Designing a minibinder against phosphoribosyl-AMP cyclohydrolase

The target is a protein annotated as phosphoribosyl-AMP cyclohydrolase, and the sequence shown may be a single domain of it. The binding site is a helical surface bordered by loops, with a mixture of hydrophobic, polar and charged side chains.

Target sequence: MITVEEVNKAQESWGYGIVKIGELKSSLKECRMYALNFIKKMYNFDNGSVQFKPTKAADSQFRNDLKGALSYFIADDSDYNEDGGFAINPWTKVEFQNNSINIYDDIAIAMGNYFFTDLNGGKTKVEYSFVYKKNDLGKLKIILHHSSLPYSK

Starting design, an 89-residue minibinder: SILDFIVKAFLDILDERQKASSGESEEEEEEEEEEEAQAVLNALAAAGFSFALIIELDQLLSRALRERRARRAGGGGDSRRRRRRRRRQ

Folding the sequences together gives this model.
């Protein structure tokens, strides 16, 4: 059974990881190893399918394996030339505002906004859908992540 | 390949640890196995393995751990247990 608190903690951990990756950007080796571990901890790539459509992925829109997801966050993969590295912008803060969280036993669905603060204090508002599943170790893992900019006329 | 040897050595170490330390919960044991796999990745990165090889090794280690856990959970795949439960109920 998943709780709202577990979802909130997973979101906080995700935001912390994004900020930390950005802090490590000038130390390529440490950045890569941290980001690899971050993705393995947050997403269900080791144990099942993950559906991932990140905001800035256009040519390879869907990053449904570890390699593609990693490249989205930190770039520097010749198979994904479009990637600038979302996490190595960097960001100094990530804030979640859930619009709703629905829990169905071992599945939780969260939709809302997150806000990314850059080095200049500018905030970028982004929309998310996350689906979480509790694995055999009792850890909450992302099985779907769709992220987009708000509609603009 | 060298990655295959590394995976084999990793599994052998886990087998030896399991013989030496019985009584842990499955959750504790699996968490320790994941920590050990991460330590292997970190050590090889420090030894100068390319990041591409580190990613490939991670995938091999993850698969090896899933297969190892399936063998432990299955208890040797005793089909007689399934036959005793038969659909005659």

The binder meets the site with its second and third helices. Every structure here is modeled, and every effect on binding is an estimate that no experiment has tested. Each mutant is made from the best design so far, called the parent, and compared with it. Mutations are always in the binder.

Q: Is the mutant with glutamate in place of Phe51 and serine in place of Arg66 an upgrade or a downgrade for binding?

A: A predicted downgrade, and the parent stays. In the parent, Phe51 on the third helix lies against the target's Arg32, Met33, Leu36 and Leu70, while Arg66, farther along that helix, hydrogen bonds to the backbone of target Asp46. The mutant cannot be placed reliably on the target, so its contacts are unknown. A charge probably suits that largely hydrophobic patch poorly, and serine has little reach, but either mutation could be responsible.

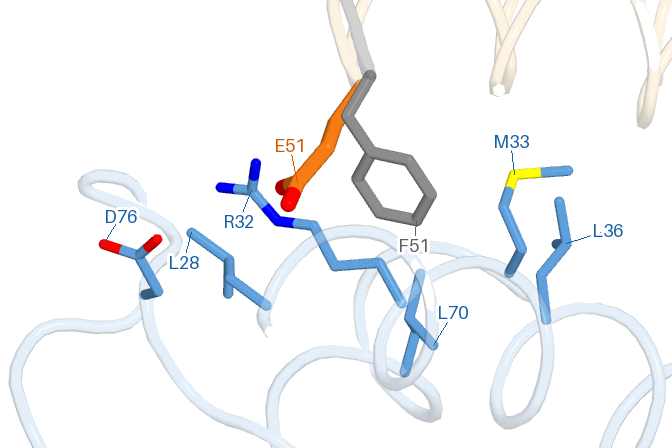
Glutamate in place of Phe51, with the mutant overlaid on the parent's pose near target Arg32, Met33, Leu36 and Leu70; in the close-ups, old side chains are gray, new ones orange and target residues blue. Each close-up shows one of several predicted models, with close polar atoms joined by dashes; the discussion ignores those that don't recur across predictions.

Q: What do lysine in place of Glu27 and methionine in place of Glu30 do to the interaction?

A: They are predicted to tighten it greatly, and this mutant becomes the parent. Both sit on the second helix. Glu27 only grazes the target's Leu137, whereas Lys27 rests against it. Position 30 goes from contacting Leu137 as glutamate to contacting target Asp136 as methionine. Removing negative charge near an aspartate and offering longer hydrocarbon stretches to this loop may both help, though the two mutations cannot be credited separately.

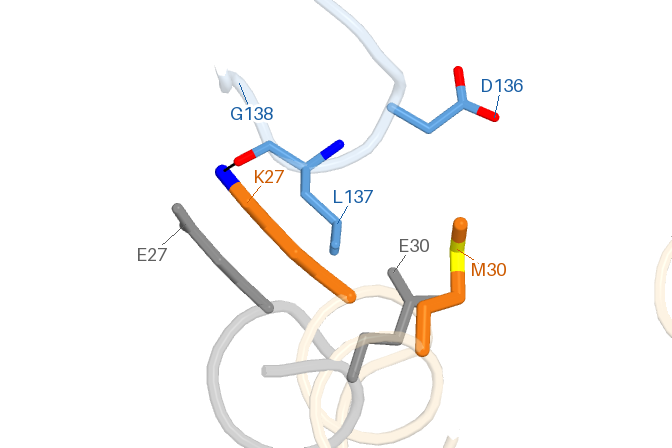
Lysine in place of Glu27 and methionine in place of Glu30, with target Asp136, Leu137 and Gly138.

Q: Would threonine in place of Ser25 and glutamate in place of Gln38 be worth keeping?

A: Not especially; predicted binding barely changes, and neither is kept. Position 25, in a loop, makes no lasting target contact with either side chain. On the second helix, Gln38 hydrogen bonds to the target's Asn37, and Glu38 stays against that residue without the bond. This suggests the bond contributes little.

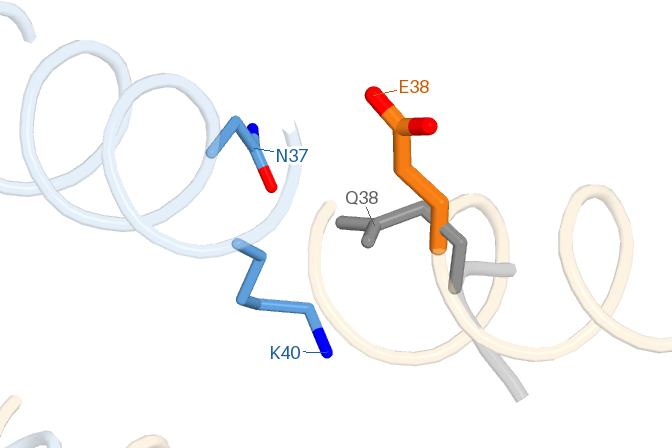
Glutamate in place of Gln38, with target Asn37 and Lys40.

Q: Where does the mutant with aspartate in place of Glu34 and phenylalanine in place of Arg66 land relative to the parent?

A: Below it in predicted binding, so it is dropped. Glu34 on the second helix only brushes the target's Asn47 and Leu137, and the shorter aspartate brushes Leu137 alone. Arg66 bonds to the backbone of target Asp46 and lies against Asn47, while Phe66 has no stable contact. An aromatic ring cannot supply that hydrogen bond, which makes position 66 the likelier cause.

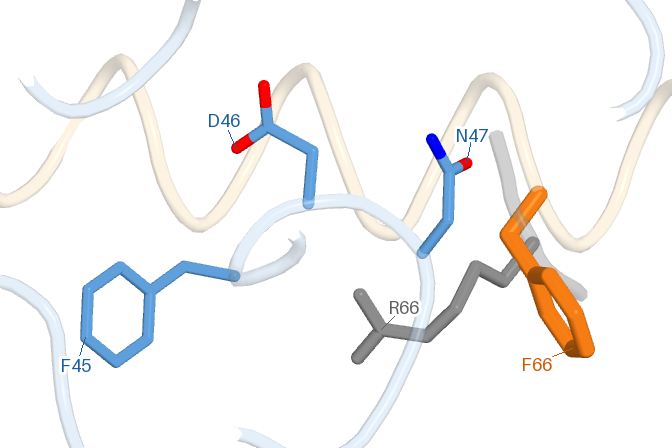
Phenylalanine in place of Arg66, with target Phe45, Asp46 and Asn47.

Q: Is leucine in place of Glu31 an upgrade or a downgrade?

A: Neither; the prediction is a sideways move, and Glu31 stays. This second-helix glutamate sits against the target's Leu137, while Leu31 makes only glancing contact. Pairing two leucines sounds attractive, but a hydrophobic side chain presumably gains little unless the geometry brings it close to its partner.

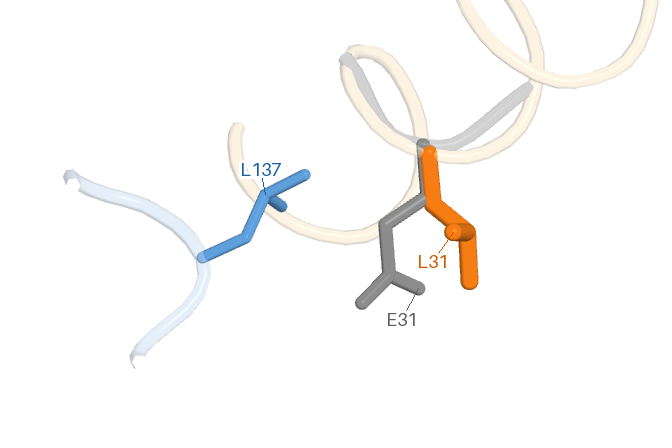
Leucine in place of Glu31, with target Leu137.

Q: What happens to the interaction with leucine in place of Ile55 and proline in place of Arg66?

A: It is predicted to loosen, and the parent stands. On the third helix, Ile55 contacts the target's Leu70, and Leu55 contacts Leu36 instead. Elsewhere, binder Gln38 settles against target Asn37. Pro66 loses the bond to the backbone of target Asp46 and scarcely reaches Asn47. Proline also tends to distort helices, so it is the more obvious suspect, although the shift at position 55 may contribute.

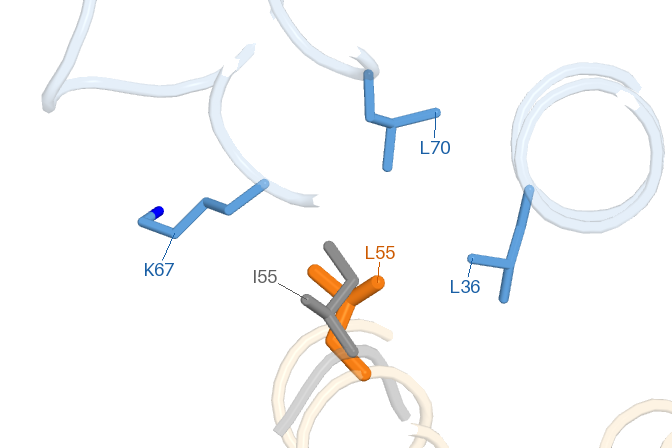
Leucine in place of Ile55, with target Leu36, Lys67 and Leu70.

Q: If isoleucine in place of Glu31 and lysine in place of Arg66 were adopted, would they be worth keeping?

A: No, predicted binding declines, and both are discarded. Ile31 lies against the target's Leu137, as the glutamate does. Lys66 preserves the positive charge but loses the backbone bond to target Asp46 and only skims Asn47. Arginine's longer reach and broad hydrogen-bonding tip may matter more than charge alone. Serine, phenylalanine, proline and lysine here all accompany a decline, though always alongside another mutation.

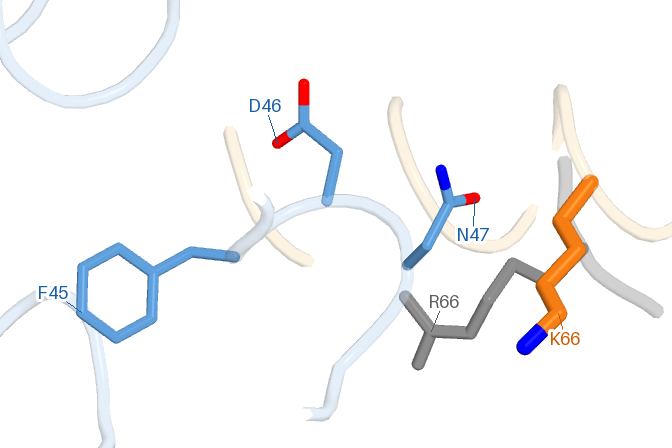
Lysine in place of Arg66, with target Phe45, Asp46 and Asn47.

Q: Where do methionine in place of Ala37 and lysine in place of Gln38 put the design relative to the parent?

A: Above it in predicted binding, and both carry forward into the new parent. On the second helix, Ala37 has no lasting target contact, while Met37 just reaches the target's Lys40. Lys38 lies against target Asn37 without the glutamine's hydrogen bond, again suggesting that the bond is dispensable. Binder Asp58 also gains contact with target Leu66. Longer side chains may improve the fit, but neither mutation is tested alone.

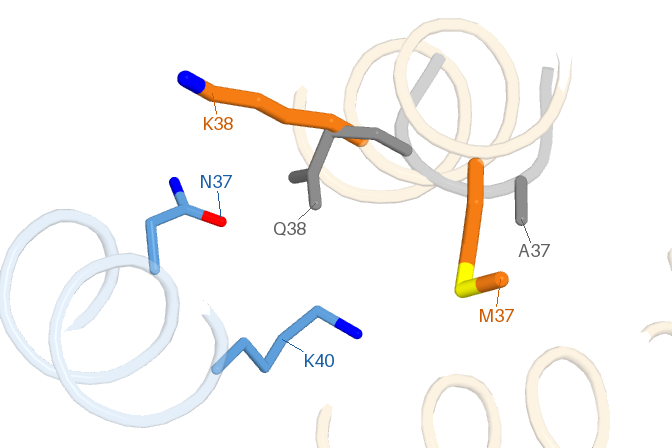
Methionine in place of Ala37 and lysine in place of Gln38, with target Asn37 and Lys40.

Q: For binding, is tyrosine in place of Arg69 an upgrade or a downgrade?

A: A downgrade in the model, so Arg69 remains. This third-helix arginine lightly touches the target's Asn47, and tyrosine holds no contact. So faint a touch does not explain the decline well. A longer-range attraction between the arginine and target Asp46 is one possibility.

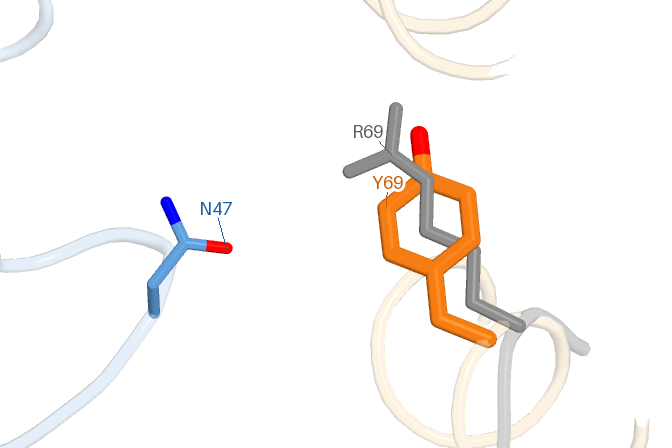
Tyrosine in place of Arg69, with target Asn47.

Q: What does phenylalanine in place of Ala45 do to the interaction?

A: It tightens the modeled interaction, and this mutant is the new parent. Ala45 on the second helix contacts the target's Met33, whereas the larger ring covers both Met33 and Lys29. Methionine and the hydrocarbon stem of lysine are good partners for an aromatic ring, which probably explains the gain. The surrounding contacts rearrange too: binder Phe51 and Ile54 lose Met33, and binder Ile55 gains target Lys67.

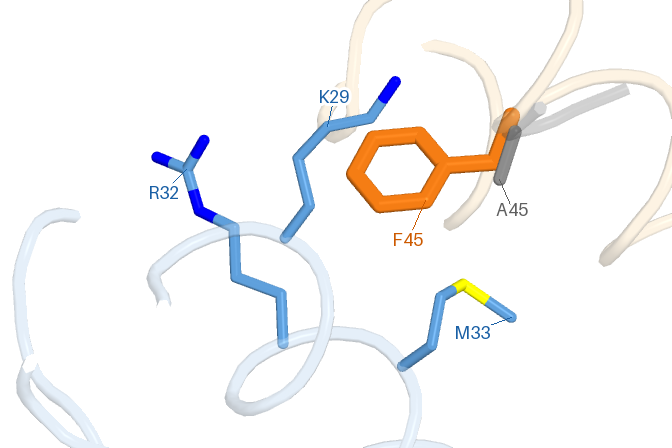
Phenylalanine in place of Ala45, with target Lys29, Arg32 and Met33.

Q: Would methionine in place of Arg17 and glutamate in place of Gln59 be worth adopting?

A: Not particularly; expected binding is about the same, and the parent is retained. Position 17 on the first helix makes no lasting target contact in either form. Gln59 on the third helix grazes the target's Lys67, but Glu59 forms no salt bridge and loses even that touch. Binder Ser62 also stops packing against target Asp46. An opposite charge nearby evidently does not guarantee a useful pair.

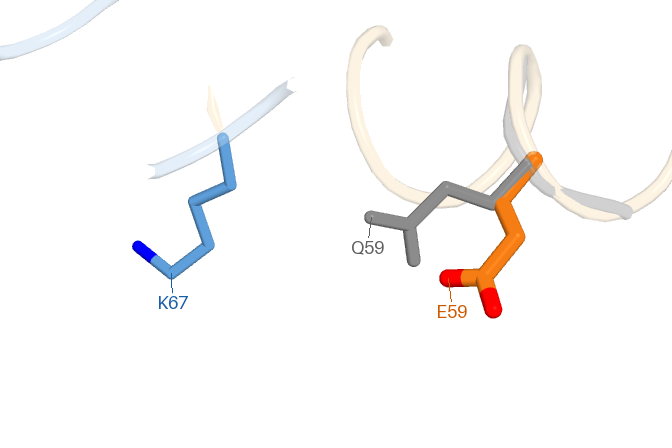
Glutamate in place of Gln59, with target Lys67.

Q: Where does the mutant with glutamine in place of Ala9 and alanine in place of Ser62 land?

A: On par with the parent in predicted binding, and it is not carried forward. Position 9 on the first helix stays clear of the target. Ser62 on the third helix touches and hydrogen bonds to the target's Asp46, and alanine keeps the contact without the bond. The hydroxyl seems to add little, perhaps because water can satisfy the aspartate about as well.

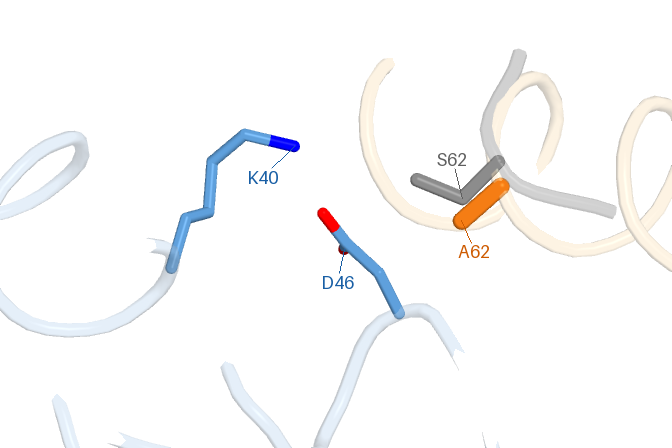
Alanine in place of Ser62, with target Lys40 and Asp46.

Q: Is the mutant with glutamine in place of Phe5 and alanine in place of Ser62 an upgrade or a downgrade?

A: Neither, according to the prediction, so the parent is unchanged. Position 5, also on the first helix, has no stable target contact before or after. Ala62 again rests against the target's Asp46 without a hydrogen bond. Seeing this with a different accompanying mutation strengthens the inference that the serine's bond is optional.

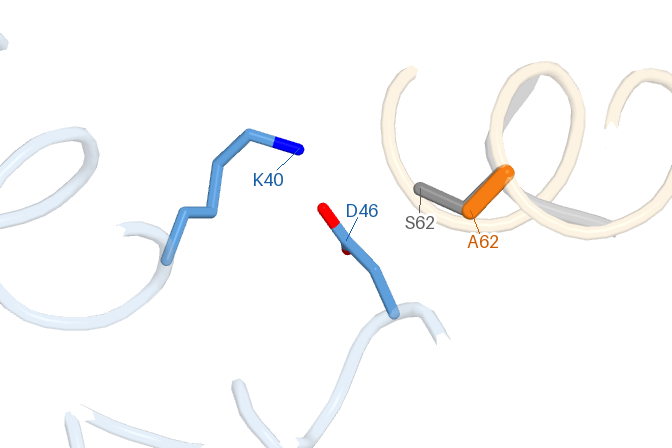
Alanine in place of Ser62, with target Lys40 and Asp46.

Q: What does proline in place of Glu31 do to the interaction?

A: It is predicted to loosen it severely, and the glutamate is kept. In this parent, Glu31 lies against the target's Leu137 and forms a salt bridge with target Lys139. Proline keeps the leucine contact but loses the bridge. Farther away, binder Phe45 gains target Arg32 and binder Ile55 loses target Lys67. Since leucine here is tolerated in an earlier parent, the lost charge may not be the whole explanation. Proline lacks the backbone hydrogen that a helix needs, and it probably disturbs how the second helix sits.

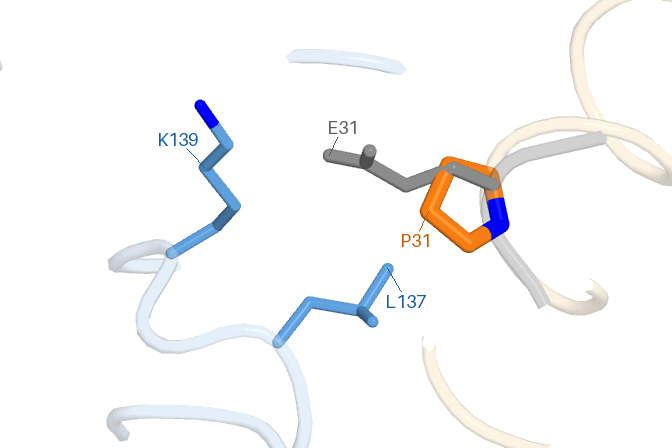
Proline in place of Glu31, with target Leu137 and Lys139.

Q: If glutamine in place of Phe45 and alanine in place of Ser62 were adopted, would they be worth keeping?

A: No, computed binding falls, and the parent stays. Gln45 still touches the target's Lys29 and Met33, and Ala62 still touches target Asp46 without a hydrogen bond. Because Ala62 appears harmless in two other mutants, losing the ring is the likely cause. Glutamine reaches the same partners, but its polar amide presumably covers them less favorably.

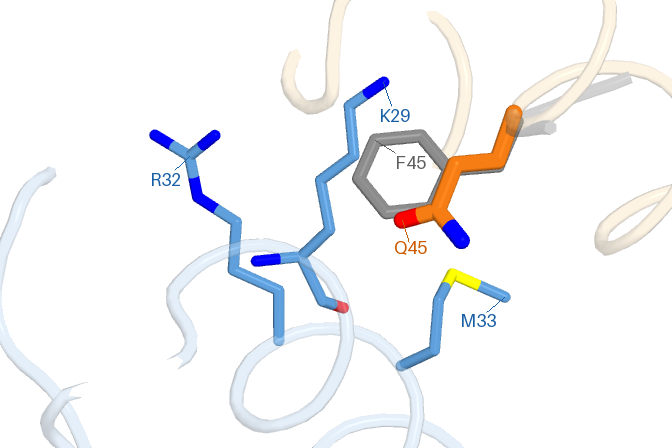
Glutamine in place of Phe45, with target Lys29, Arg32 and Met33.

The best design overall carries Lys27, Met30, Met37, Lys38 and Phe45. It is predicted to bind far better than the starting design, and its interface is modeled with confidence.

Final design: SILDFIVKAFLDILDERQKASSGESEKEEMEEEEEEMKAVLNALFAAGFSFALIIELDQLLSRALRERRARRAGGGGDSRRRRRRRRRQ

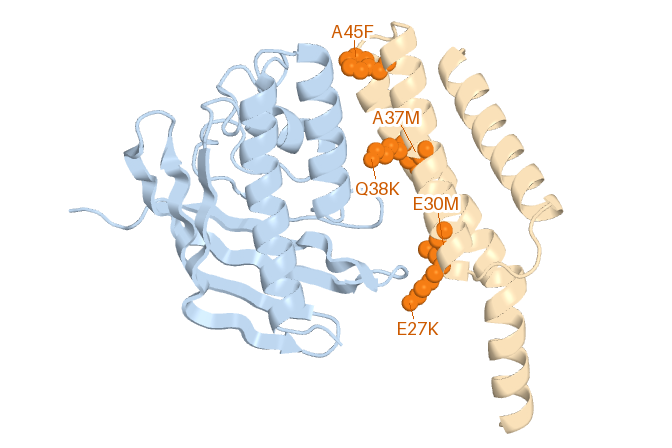
The final complex, with the target in pale blue, the binder in pale orange and the side chains that differ from the start as orange spheres.

The predictions favor hydrophobic coverage of the target's helical surface. An aromatic ring at binder position 45 covers target Lys29 and Met33, and it is the one improvement traced to a single mutation. Binder Phe51 lies against target Arg32, Leu36 and Leu70, with binder Ile55 against target Lys67 and Leu70. Beside them, binder Asp58 forms a salt bridge with target Lys40, though its importance is untested.

At the target's Asp136 and Leu137, the predictions favor binder Lys27 and Met30 together over two glutamates, while binder Glu31 pairs with target Lys139. Binder Met37 and Lys38 are likewise favored as a pair near target Asn37 and Lys40. At the target's Asp46 and Asn47, arginine appears best suited to binder position 66, where it reaches the backbone, and is preferred over tyrosine at position 69. The side-chain hydrogen bonds from binder positions 38 and 62 seem dispensable.

The predictions argue against proline within the contacting helices, against replacing either arginine, and against polar or charged substitutes for the rings at positions 45 and 51, although several of these lessons rest on paired mutations.